# Designing a minibinder for a bacterial Fido domain-containing protein

Target: MSETIVFLTIEHIAAVHKRMLDEFGGDSAIRDQDLMESAVAMPRAQFEGKRLHSNLSEMAAAYLFHICWNQPFVDGSKRTALTAAEIFLLLNDAMLKATNKELEKLTIGIAEGAVSKQQTMEFFKEHVIQT

Starting binder: MRERRRRRLAKELGERIADYWGDDDDDDSRRRIAASLVDFLLEIIEEILRERNRRRRDRREDRDDDQ

Backbone model:
């Protein structure tokens, strides 16, 4: 039982991004550093001392949604976003259980603006399991 | 026991990532990518947890010094 939630840093996200592009190809340039920092900050974000995301499912969804939406990389934003969300869950004794087809539909939908942040969080609440 | 379970889950994740974005029609290449991703996942997860354990140790030492 974890007492403290383990979050990812910008450096962790950059390492994931580089690995995804090393394995699968694409331009490794960062399109917008500020958008990357903003997206990575959202899962742990607080307002007036209260968390904006109240559980692991919402926090993991925030990694996926905000990295996909902000598109901080020239290539590989969807790959990086999903991988980061799943690493976050593994670090916190959880995992995302979904088919590749479901995940493809979700990530493309976020990037195209067809899937909202709330819908992303609902997907994670339905598909995250404790390990 | 927790380490063993986490290692198994990291392997499953790396294999799924290789399957999902590996559009190679070569099974050997996809297996090589999966193995590489599993190694990466284990390394980054271990590094992150090591960083957390260092912060826990530092907090404990600070509290003892205050005594």
């Amino acid at each position: 039982m974890s007492e403290t939630i383990v979050f990812l840093t910008i450096e962790h996200i950059a390492a994931v991004h580089k690995r995804m592009l090393d394995e699968f190809g694409g331009d490794s340039a960062i399109r917008d550093q500020d958008l990357m920092e903003s997206a990575v900050a959202m899962p742990r974000a607080q307002f007036e001392g209260k968390r904006l995301h109240s559980n692991l499912s919402e926090m993991a969804a925030a990694y996926l949604f905000h990295i996909c939406w902000n598109q901080p990389f020239v290539d590989g934003s969807k790959r990086t976003a999903l991988t980061a969300a799943e690493i976050f869950l593994l670090l916190n004794d959880a995992m995302l259980k979904a088919t590749n087809k479901e995940l493809e539909k979700l990530t493309i939908g976020i990037a195209e603006g067809a899937v909202s942040k709330q819908q992303t969080m609902e997907f994670f609440k339905e598909h995250v399991i404790q390990t | 026991m927790r380490e063993r379970r986490r290692r198994r889950l990291a392997k499953e994740l790396g294999e799924r990532i290789a399957d999902y974005w590996g559009d190679d029609d070569d099974d050997d290449s996809r297996r090589r990518i999966a193995a590489s991703l599993v190694d990466f996942l284990l390394e980054i997860i271990e590094e992150i947890l090591r960083e957390r354990n260092r912060r826990r140790r530092d907090r404990r030492e600070d509290r003892d010094d205050d005594q």

All structures and binding changes here are computer predictions, not measurements.

## The binder's two helices

Design 1 makes L9I, D19N, L49A and E51R in the starting binder, the first template. Leu9 rests on target Leu90, Met95 and Thr131, Asp19 grazes target Asn100, Leu49 meets target Leu91, and Glu51 hydrogen-bonds to target His12. Is this variant predicted to hold the target more tightly?

Result: Seemingly not; its grip loosens. Ile9 keeps the same partners, but Ala49 loses contact and Arg51 makes no hydrogen bond, so the cost probably lies in helix 2.

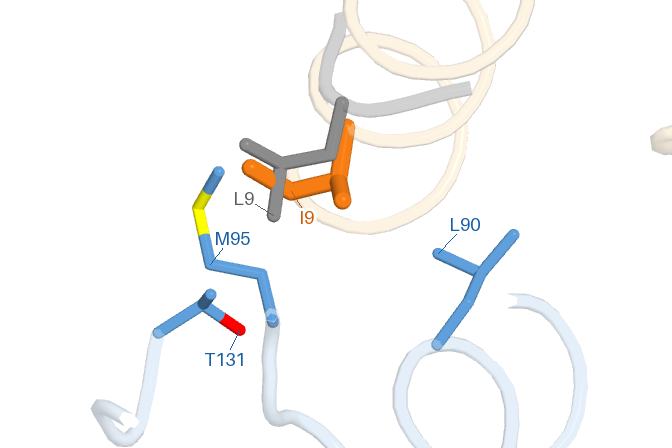
L9I beside target Leu90, Met95 and Thr131, with the old side chain gray, the new one orange and the target's residues blue. In every panel, a dashed line is a polar contact in that particular model; the text follows the consensus of the predictions, so the two can differ.

Design 2 carries L13T, Y20P, S36V and L49N. Leu13 touches target Glu86, Tyr20 target Asn100 and Glu104, and Leu49 target Leu91, while Ser36 hydrogen-bonds to target Arg19 and Glu23. Would you expect affinity to go up or down?

Result: Sharply down, in the prediction. No reliable complex emerges. Proline may disrupt helix 1, though any of the four could contribute.

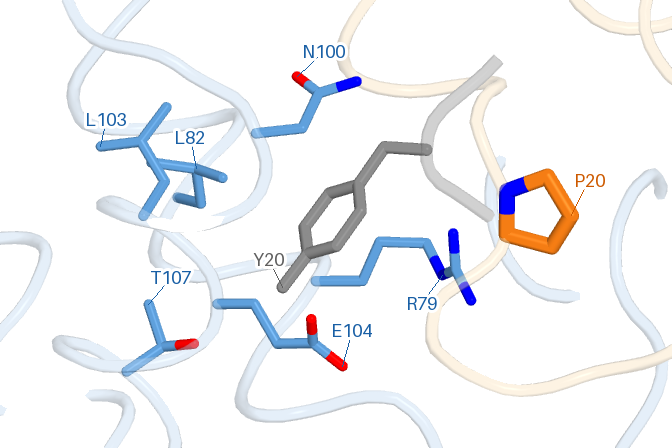
Y20P with target Leu82, Asn100 and Glu104.

Design 3 introduces R5Q, Y20K, L37I and F40R. Arg5 touches target Thr131, Tyr20 target Asn100 and Glu104, Leu37 target Arg19, Glu23 and Phe24, and Phe40 target Ala15, Val16 and Arg19. What is the expected binding outcome?

Result: Probably much diminished binding. The binder's placement is uncertain, so contacts offer no explanation. One suspect is Arg40, a positive charge where a ring lay against target Arg19.

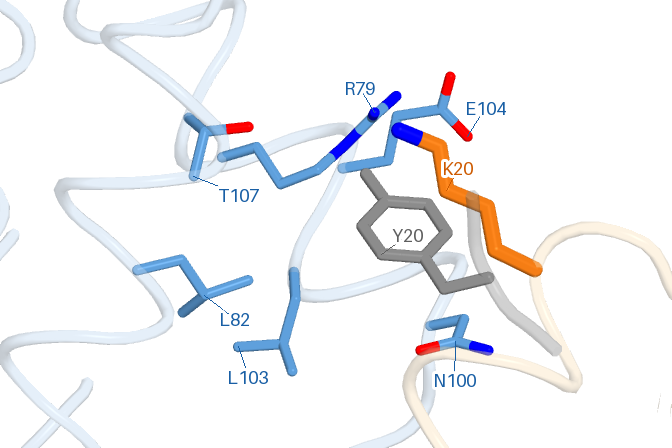
Y20K with target Asn100, Leu103 and Glu104.

## Around target Arg19 and Asn100

Design 4 pairs D19M with L37F. Asp19 only brushes target Asn100, while Leu37 nestles against target Arg19, Glu23 and Phe24. True or false: predicted binding changes very little?

Result: False; it deteriorates. Met19 stays peripheral. Phe37 keeps target Arg19 but trades Glu23 and Phe24 for Met20, and binder Ile17 also leaves target Phe24. The ring may be too bulky here.

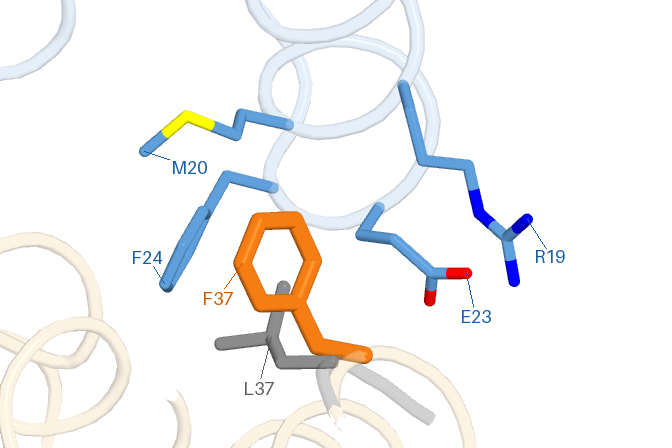
L37F among target Arg19, Met20, Glu23 and Phe24.

Design 5 has R5L and D19K. Arg5 leans on target Thr131, and Asp19 skims target Asn100. Could you check whether the target is predicted to gain a stronger partner?

Result: No, a much weaker one. Leu5 only grazes target Leu90, and Lys19 has no lasting contact. Binder Arg6 loses its salt bridge to target Asp93, and Glu51 its bond to target His12, suggesting that the whole binder shifts.

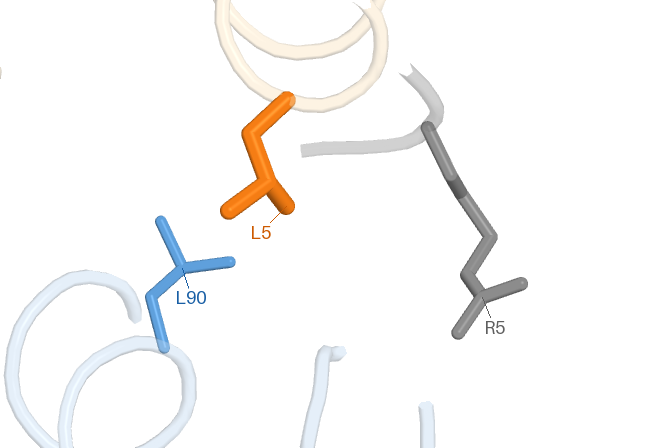
R5L near target Leu90, with the old binder laid onto the new pose.

Design 6 combines D19R and S36R. Asp19 lies at the edge of target Asn100, and Ser36 hydrogen-bonds to target Arg19 and Glu23. Is the predicted affinity left intact?

Result: No, it actually increases, and this becomes the template. Arg36 forms a salt bridge with target Glu23, which may outweigh its closeness to the target's positive Arg19. The binder's own Arg19 remains marginal, though neither mutation is tested alone.

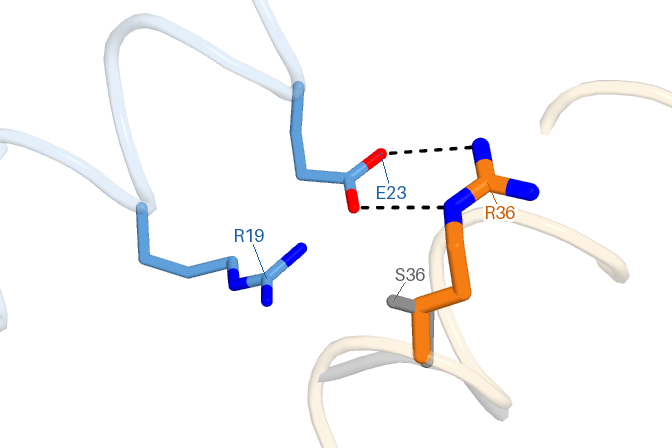
S36R beside target Arg19 and Glu23.

## Helix 1 and the loop

Design 7 makes R6Q and L13K. Arg6 bonds to the backbone of target Leu90 and pairs with target Asp93, while Leu13 lies against target Glu86. Does this variant grip more tightly in the model?

Result: Seemingly not; its grip loosens greatly. Gln6 keeps the backbone bond but, being neutral, loses the salt bridge. Lys13 gains one with target Glu86, which may not repay the cost of partly burying a charge.

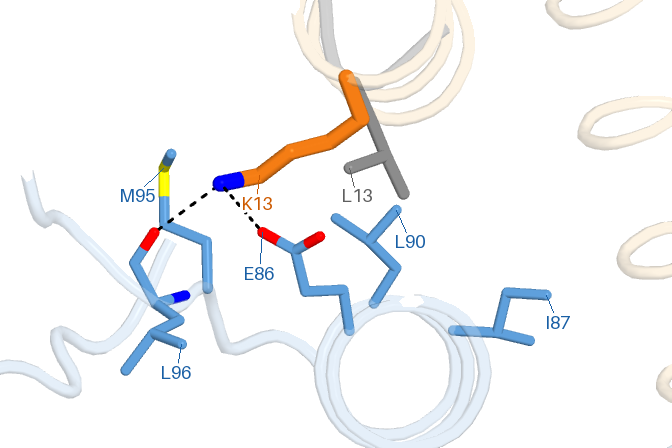
L13K among target Glu86, Met95 and Leu96.

Design 8 brings L9D, L13H, Y20H and W21Y. Leu9 contacts target Leu90, Met95 and Thr131, and Leu13 target Glu86. Tyr20 spans target Leu82, Asn100 and Glu104, and Trp21 meets target Phe24 and Arg79. In your opinion, which way does predicted affinity move?

Result: Far down. His13 hydrogen-bonds to target Glu86, His20 retains only target Glu104, and Tyr21 keeps both partners. Asp9 sets a charge against hydrophobic target Leu90 and Met95, a plausible penalty.

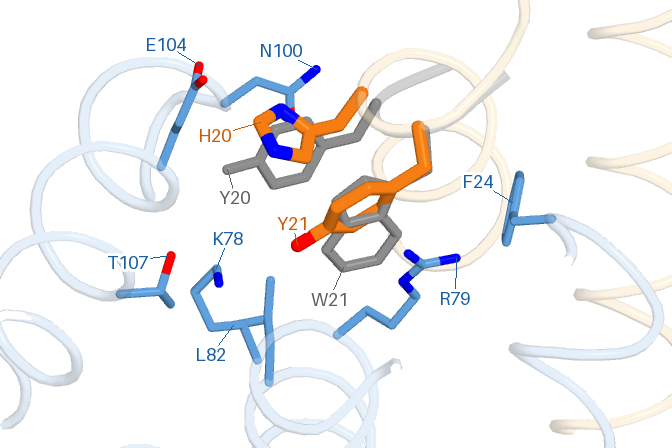
Y20H and W21Y with target Phe24, Arg79 and Glu104.

Design 9 carries Y20H, W21F, D25Y and E47L. Tyr20 and Trp21 have the partners just described, while Asp25 in the loop and Glu47 in helix 2 have no consistent ones. What binding outcome is expected?

Result: Probably improved binding, and this is the new template. His20 touches target Asn100 and Leu103 and hydrogen-bonds to target Glu104. Phe21 preserves tryptophan's contacts, Tyr25 bonds to the backbone of target Glu23, and Leu47 stays clear. The new hydrogen bonds may help, but no mutation can take sole credit, and Y20H also appears in design 8.

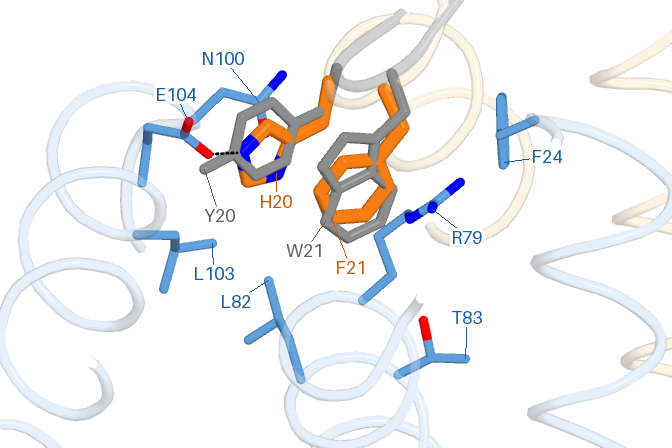
Y20H and W21F with target Phe24, Arg79, Asn100 and Glu104.

## Along helix 2

Design 10 pairs F40M with I45L. Phe40 covers target Ala15, Val16 and Arg19, and Ile45 sits against target Leu90 and Leu91. True or false: modelled binding stays close to the template's?

Result: False; it deteriorates badly. Leu45 keeps both partners, but Met40 reaches only target Arg19. A flexible chain probably cannot cover this patch as a flat ring does.

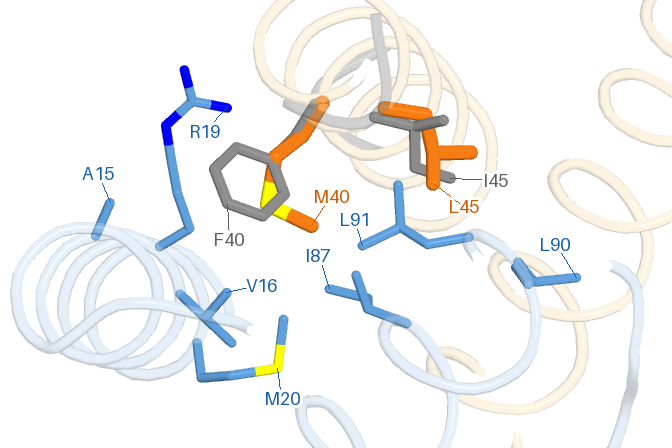
F40M and I45L with target Ala15, Val16, Arg19, Leu90 and Leu91.

Design 11 introduces R52H and R56E. Arg52 just reaches target Val6, and Arg56 has no stable partner. Does the prediction give the target a stronger binder?

Result: No, an equivalent one, so the template stays. His52 rests on target Val6 and hydrogen-bonds to target Thr4, which Glu56 also touches. Such exposed contacts at the rim may be worth little.

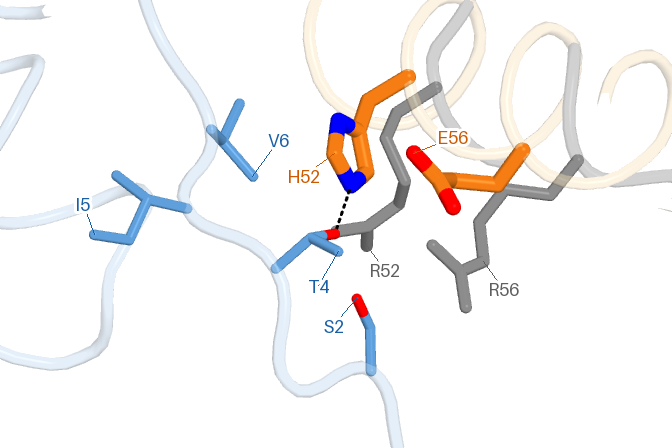
R52H and R56E near target Thr4 and Val6.

## The surface from target Phe24 to Asn100

Design 12 has L9E, L13F, R16I and R36A. Leu9 touches target Leu90, Met95 and Thr131, and Leu13 target Glu86 and Leu90. Arg16 bonds to target Glu86 and Asn100, and Arg36 pairs with target Glu23. Is affinity expected to survive intact?

Result: No, predicted affinity drops steeply. Ile16 and Ala36 each forfeit a salt bridge, Glu9 brings charge to a hydrophobic patch, and Phe13 leaves target Leu90 for Leu82 and Thr83. Any of these could be costly.

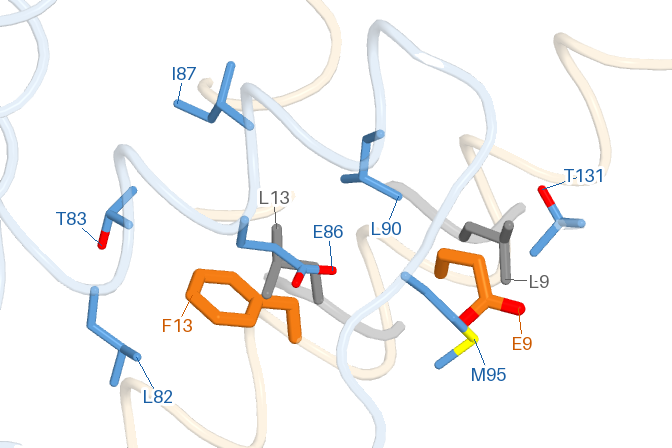
L9E and L13F with target Thr83, Glu86, Leu90 and Met95.

Design 13 combines L13F and F40Y. Leu13 lies between target Glu86 and Leu90, and Phe40 over target Ala15, Val16 and Arg19. Is a tighter hold predicted?

Result: Seemingly not; the hold is far looser. Tyr40 hydrogen-bonds to the backbone of target Ala15 and Val16 but no longer lies snugly on Ala15. Phe13 again meets target Thr83 as binder Ile17 loses it, which suggests crowding.

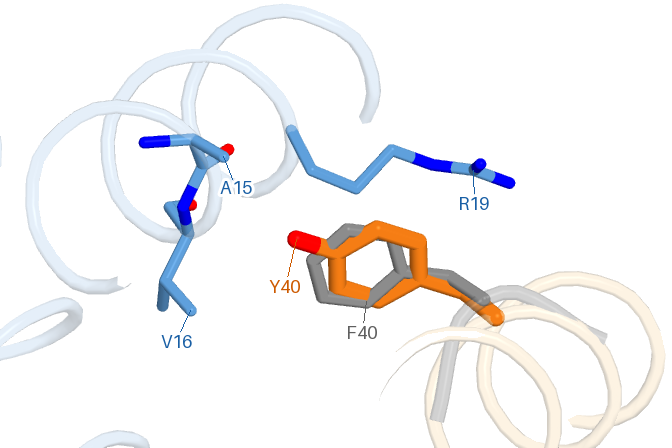
F40Y beside target Ala15, Val16 and Arg19.

Design 14 makes R6K, L9I, R16A and I33T. Arg6 bonds to target Leu90 and Asp93, and Arg16 to target Glu86 and Asn100. Leu9 contacts target Leu90, Met95 and Thr131, and Ile33 target Glu23 and Phe24. Would you predict affinity to rise or fall?

Result: It falls in the model. Ile9 moves to target Leu90 and Leu91, and Thr33 keeps its partners. Lys6 loses contact despite its positive charge, and Ala16 only brushes target Glu86, so the missing salt bridges are the likely cause.

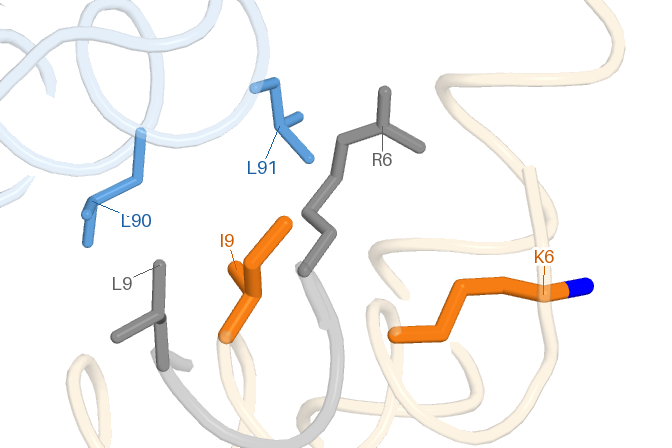
L9I and R6K near target Leu90 and Leu91, with the old binder laid onto the new pose.

Design 15 brings R5H, F21L, I33Y and R36H. Arg5 touches target Thr131, Phe21 target Phe24 and Arg79, and Ile33 target Glu23 and Phe24, while Arg36 pairs with target Glu23. What is the expected effect on binding?

Result: Probably greatly diminished binding. The model finds no dependable arrangement, leaving the cause open, although three mutations converge around target Glu23 and Phe24.

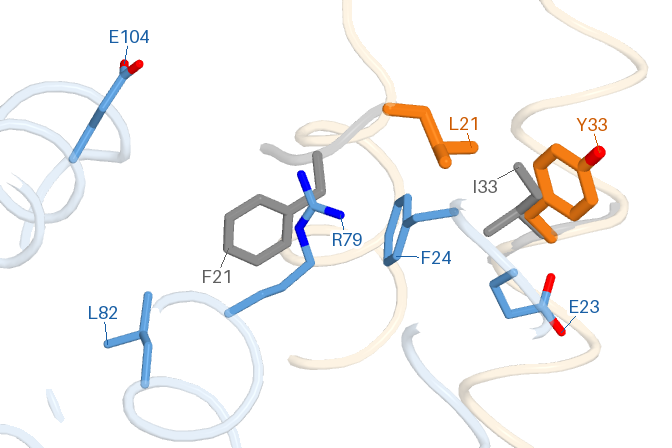
F21L and I33Y with target Glu23, Phe24 and Arg79.

Design 16 carries L9I and I33T. Leu9 rests on target Leu90, Met95 and Thr131, and Ile33 on target Glu23 and Phe24. True or false: predicted binding hardly changes?

Result: True, and the template is retained. Both replacements keep their partners, probably because their shapes resemble the originals. This points to R6K, R16A or both as the problem in design 14.

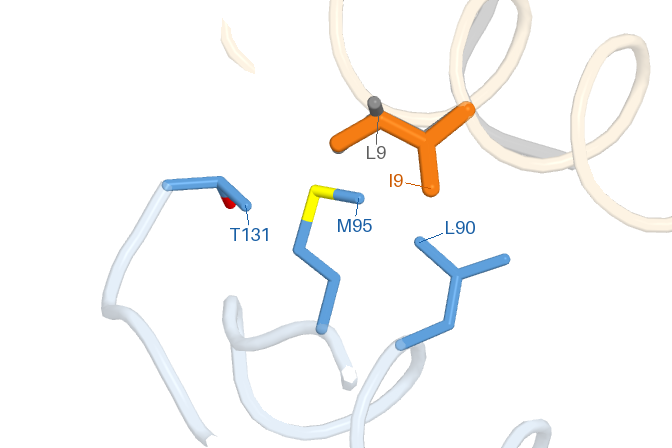
L9I beside target Leu90, Met95 and Thr131.

Design 17 pairs R16F with I45V. Arg16 links target Glu86 and Asn100, and Ile45 contacts target Leu90 and Leu91. Can you tell whether this is a stronger predicted partner for the target?

Result: No, a far weaker one. Phe16 lies on target Leu82, Thr83 and Glu86 without arginine's polar bonds, and the shorter Val45 loses target Leu90. Salt bridges to target Asp93 also vanish, suggesting that helix 1 is displaced.

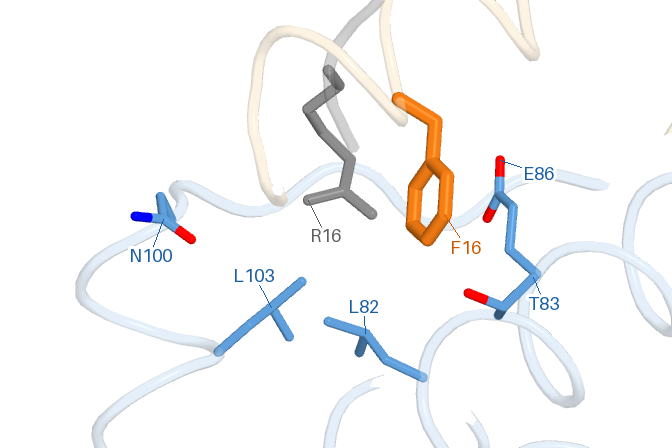
R16F among target Leu82, Thr83, Glu86 and Asn100.

Design 18 introduces R19M, H20F, I48L and E51S. Binder Arg19 grazes target Asn100, and His20 touches target Asn100, Leu103 and Glu104. Ile48 meets target His12 and Leu91, and Glu51 hydrogen-bonds to that histidine. Does modelled affinity remain intact?

Result: No, it drops heavily. Met19 stays peripheral, and Phe20 and Leu48 each widen their contacts. However, Phe20 cannot hydrogen-bond to target Glu104 and Ser51 loses target His12, which may matter more.

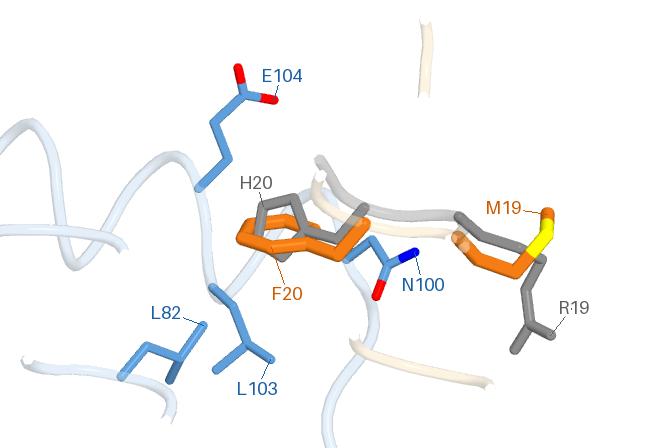
H20F and R19M with target Leu82, Asn100, Leu103 and Glu104.

Design 19 has I17A, A18E, L41Q and R56E. Ile17 fits among target Met20, Phe24 and Thr83, Ala18 skims target Phe24, Leu41 touches target Ile87, and Arg56 has no regular contact. Is this variant expected to hold on more tightly?

Result: Seemingly not; its predicted grip weakens greatly. Ala17 loses its partners, Gln41 puts a polar group against target Thr83 and Ile87, and both new glutamates make little or no contact. A depleted hydrophobic core is the likeliest explanation.

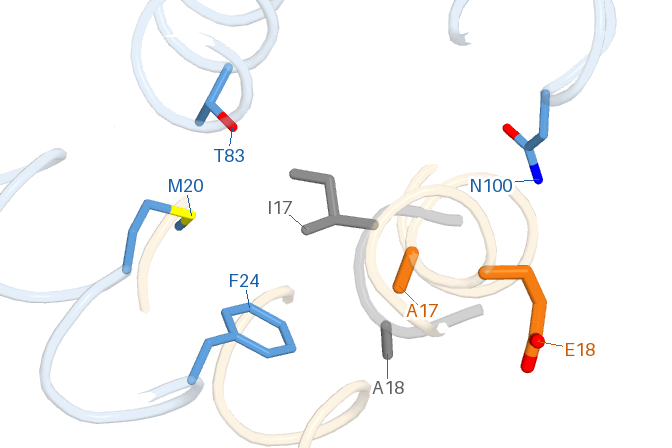
I17A and A18E with target Met20, Phe24, Thr83 and Asn100.

## What the target wants from a binder

The best is design 9, which carries D19R, Y20H, W21F, D25Y, S36R and E47L. Its interface is confidently modelled, and it is predicted to bind better than the start.

Final binder: MRERRRRRLAKELGERIARHFGDDYDDDSRRRIAARLVDFLLEIIELILRERNRRRRDRREDRDDDQ

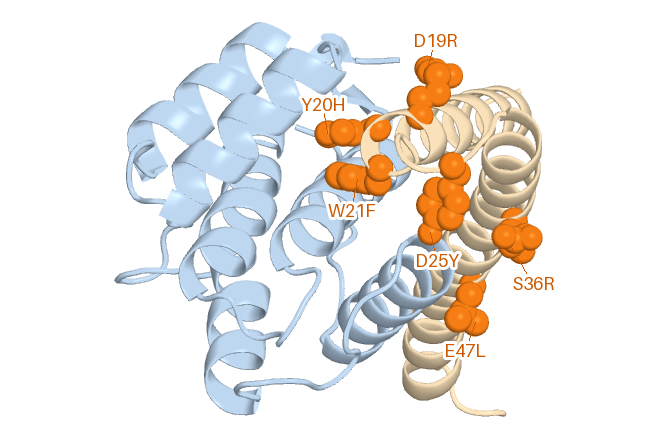
The final complex, with the target pale blue, the binder pale orange and side chains that differ from the start as orange spheres.

Because mutations come in groups, preferences at single positions are inferences. The predictions favor a hydrophobic face built from both binder helices. Leucine or isoleucine at 9, with Leu13, Ile45, Ile48 and Leu49, covers the area around target Leu90 and Leu91. Ile17, an aromatic ring at 21 and Leu37 surround target Phe24, Leu41 meets target Ile87, and Phe40 lies over target Ala15 and Val16.

Around this face, they favor binder arginines at 6, 16 and 36, paired with target Asp93, Glu86 and Glu23 respectively, and hydrogen bonds from binder His20, Tyr25 and Glu51 to target Glu104, Glu23 and His12. Binder position 33 tolerates threonine, and 52 and 56 appear flexible.

The predictions argue against acidic residues at binder position 9, polar or bulky ones at 13, a ring at 37, replacing Arg6, Arg16 or Phe40, and shrinking the core side chains. New contacts seldom seem to compensate for disturbing those already in place.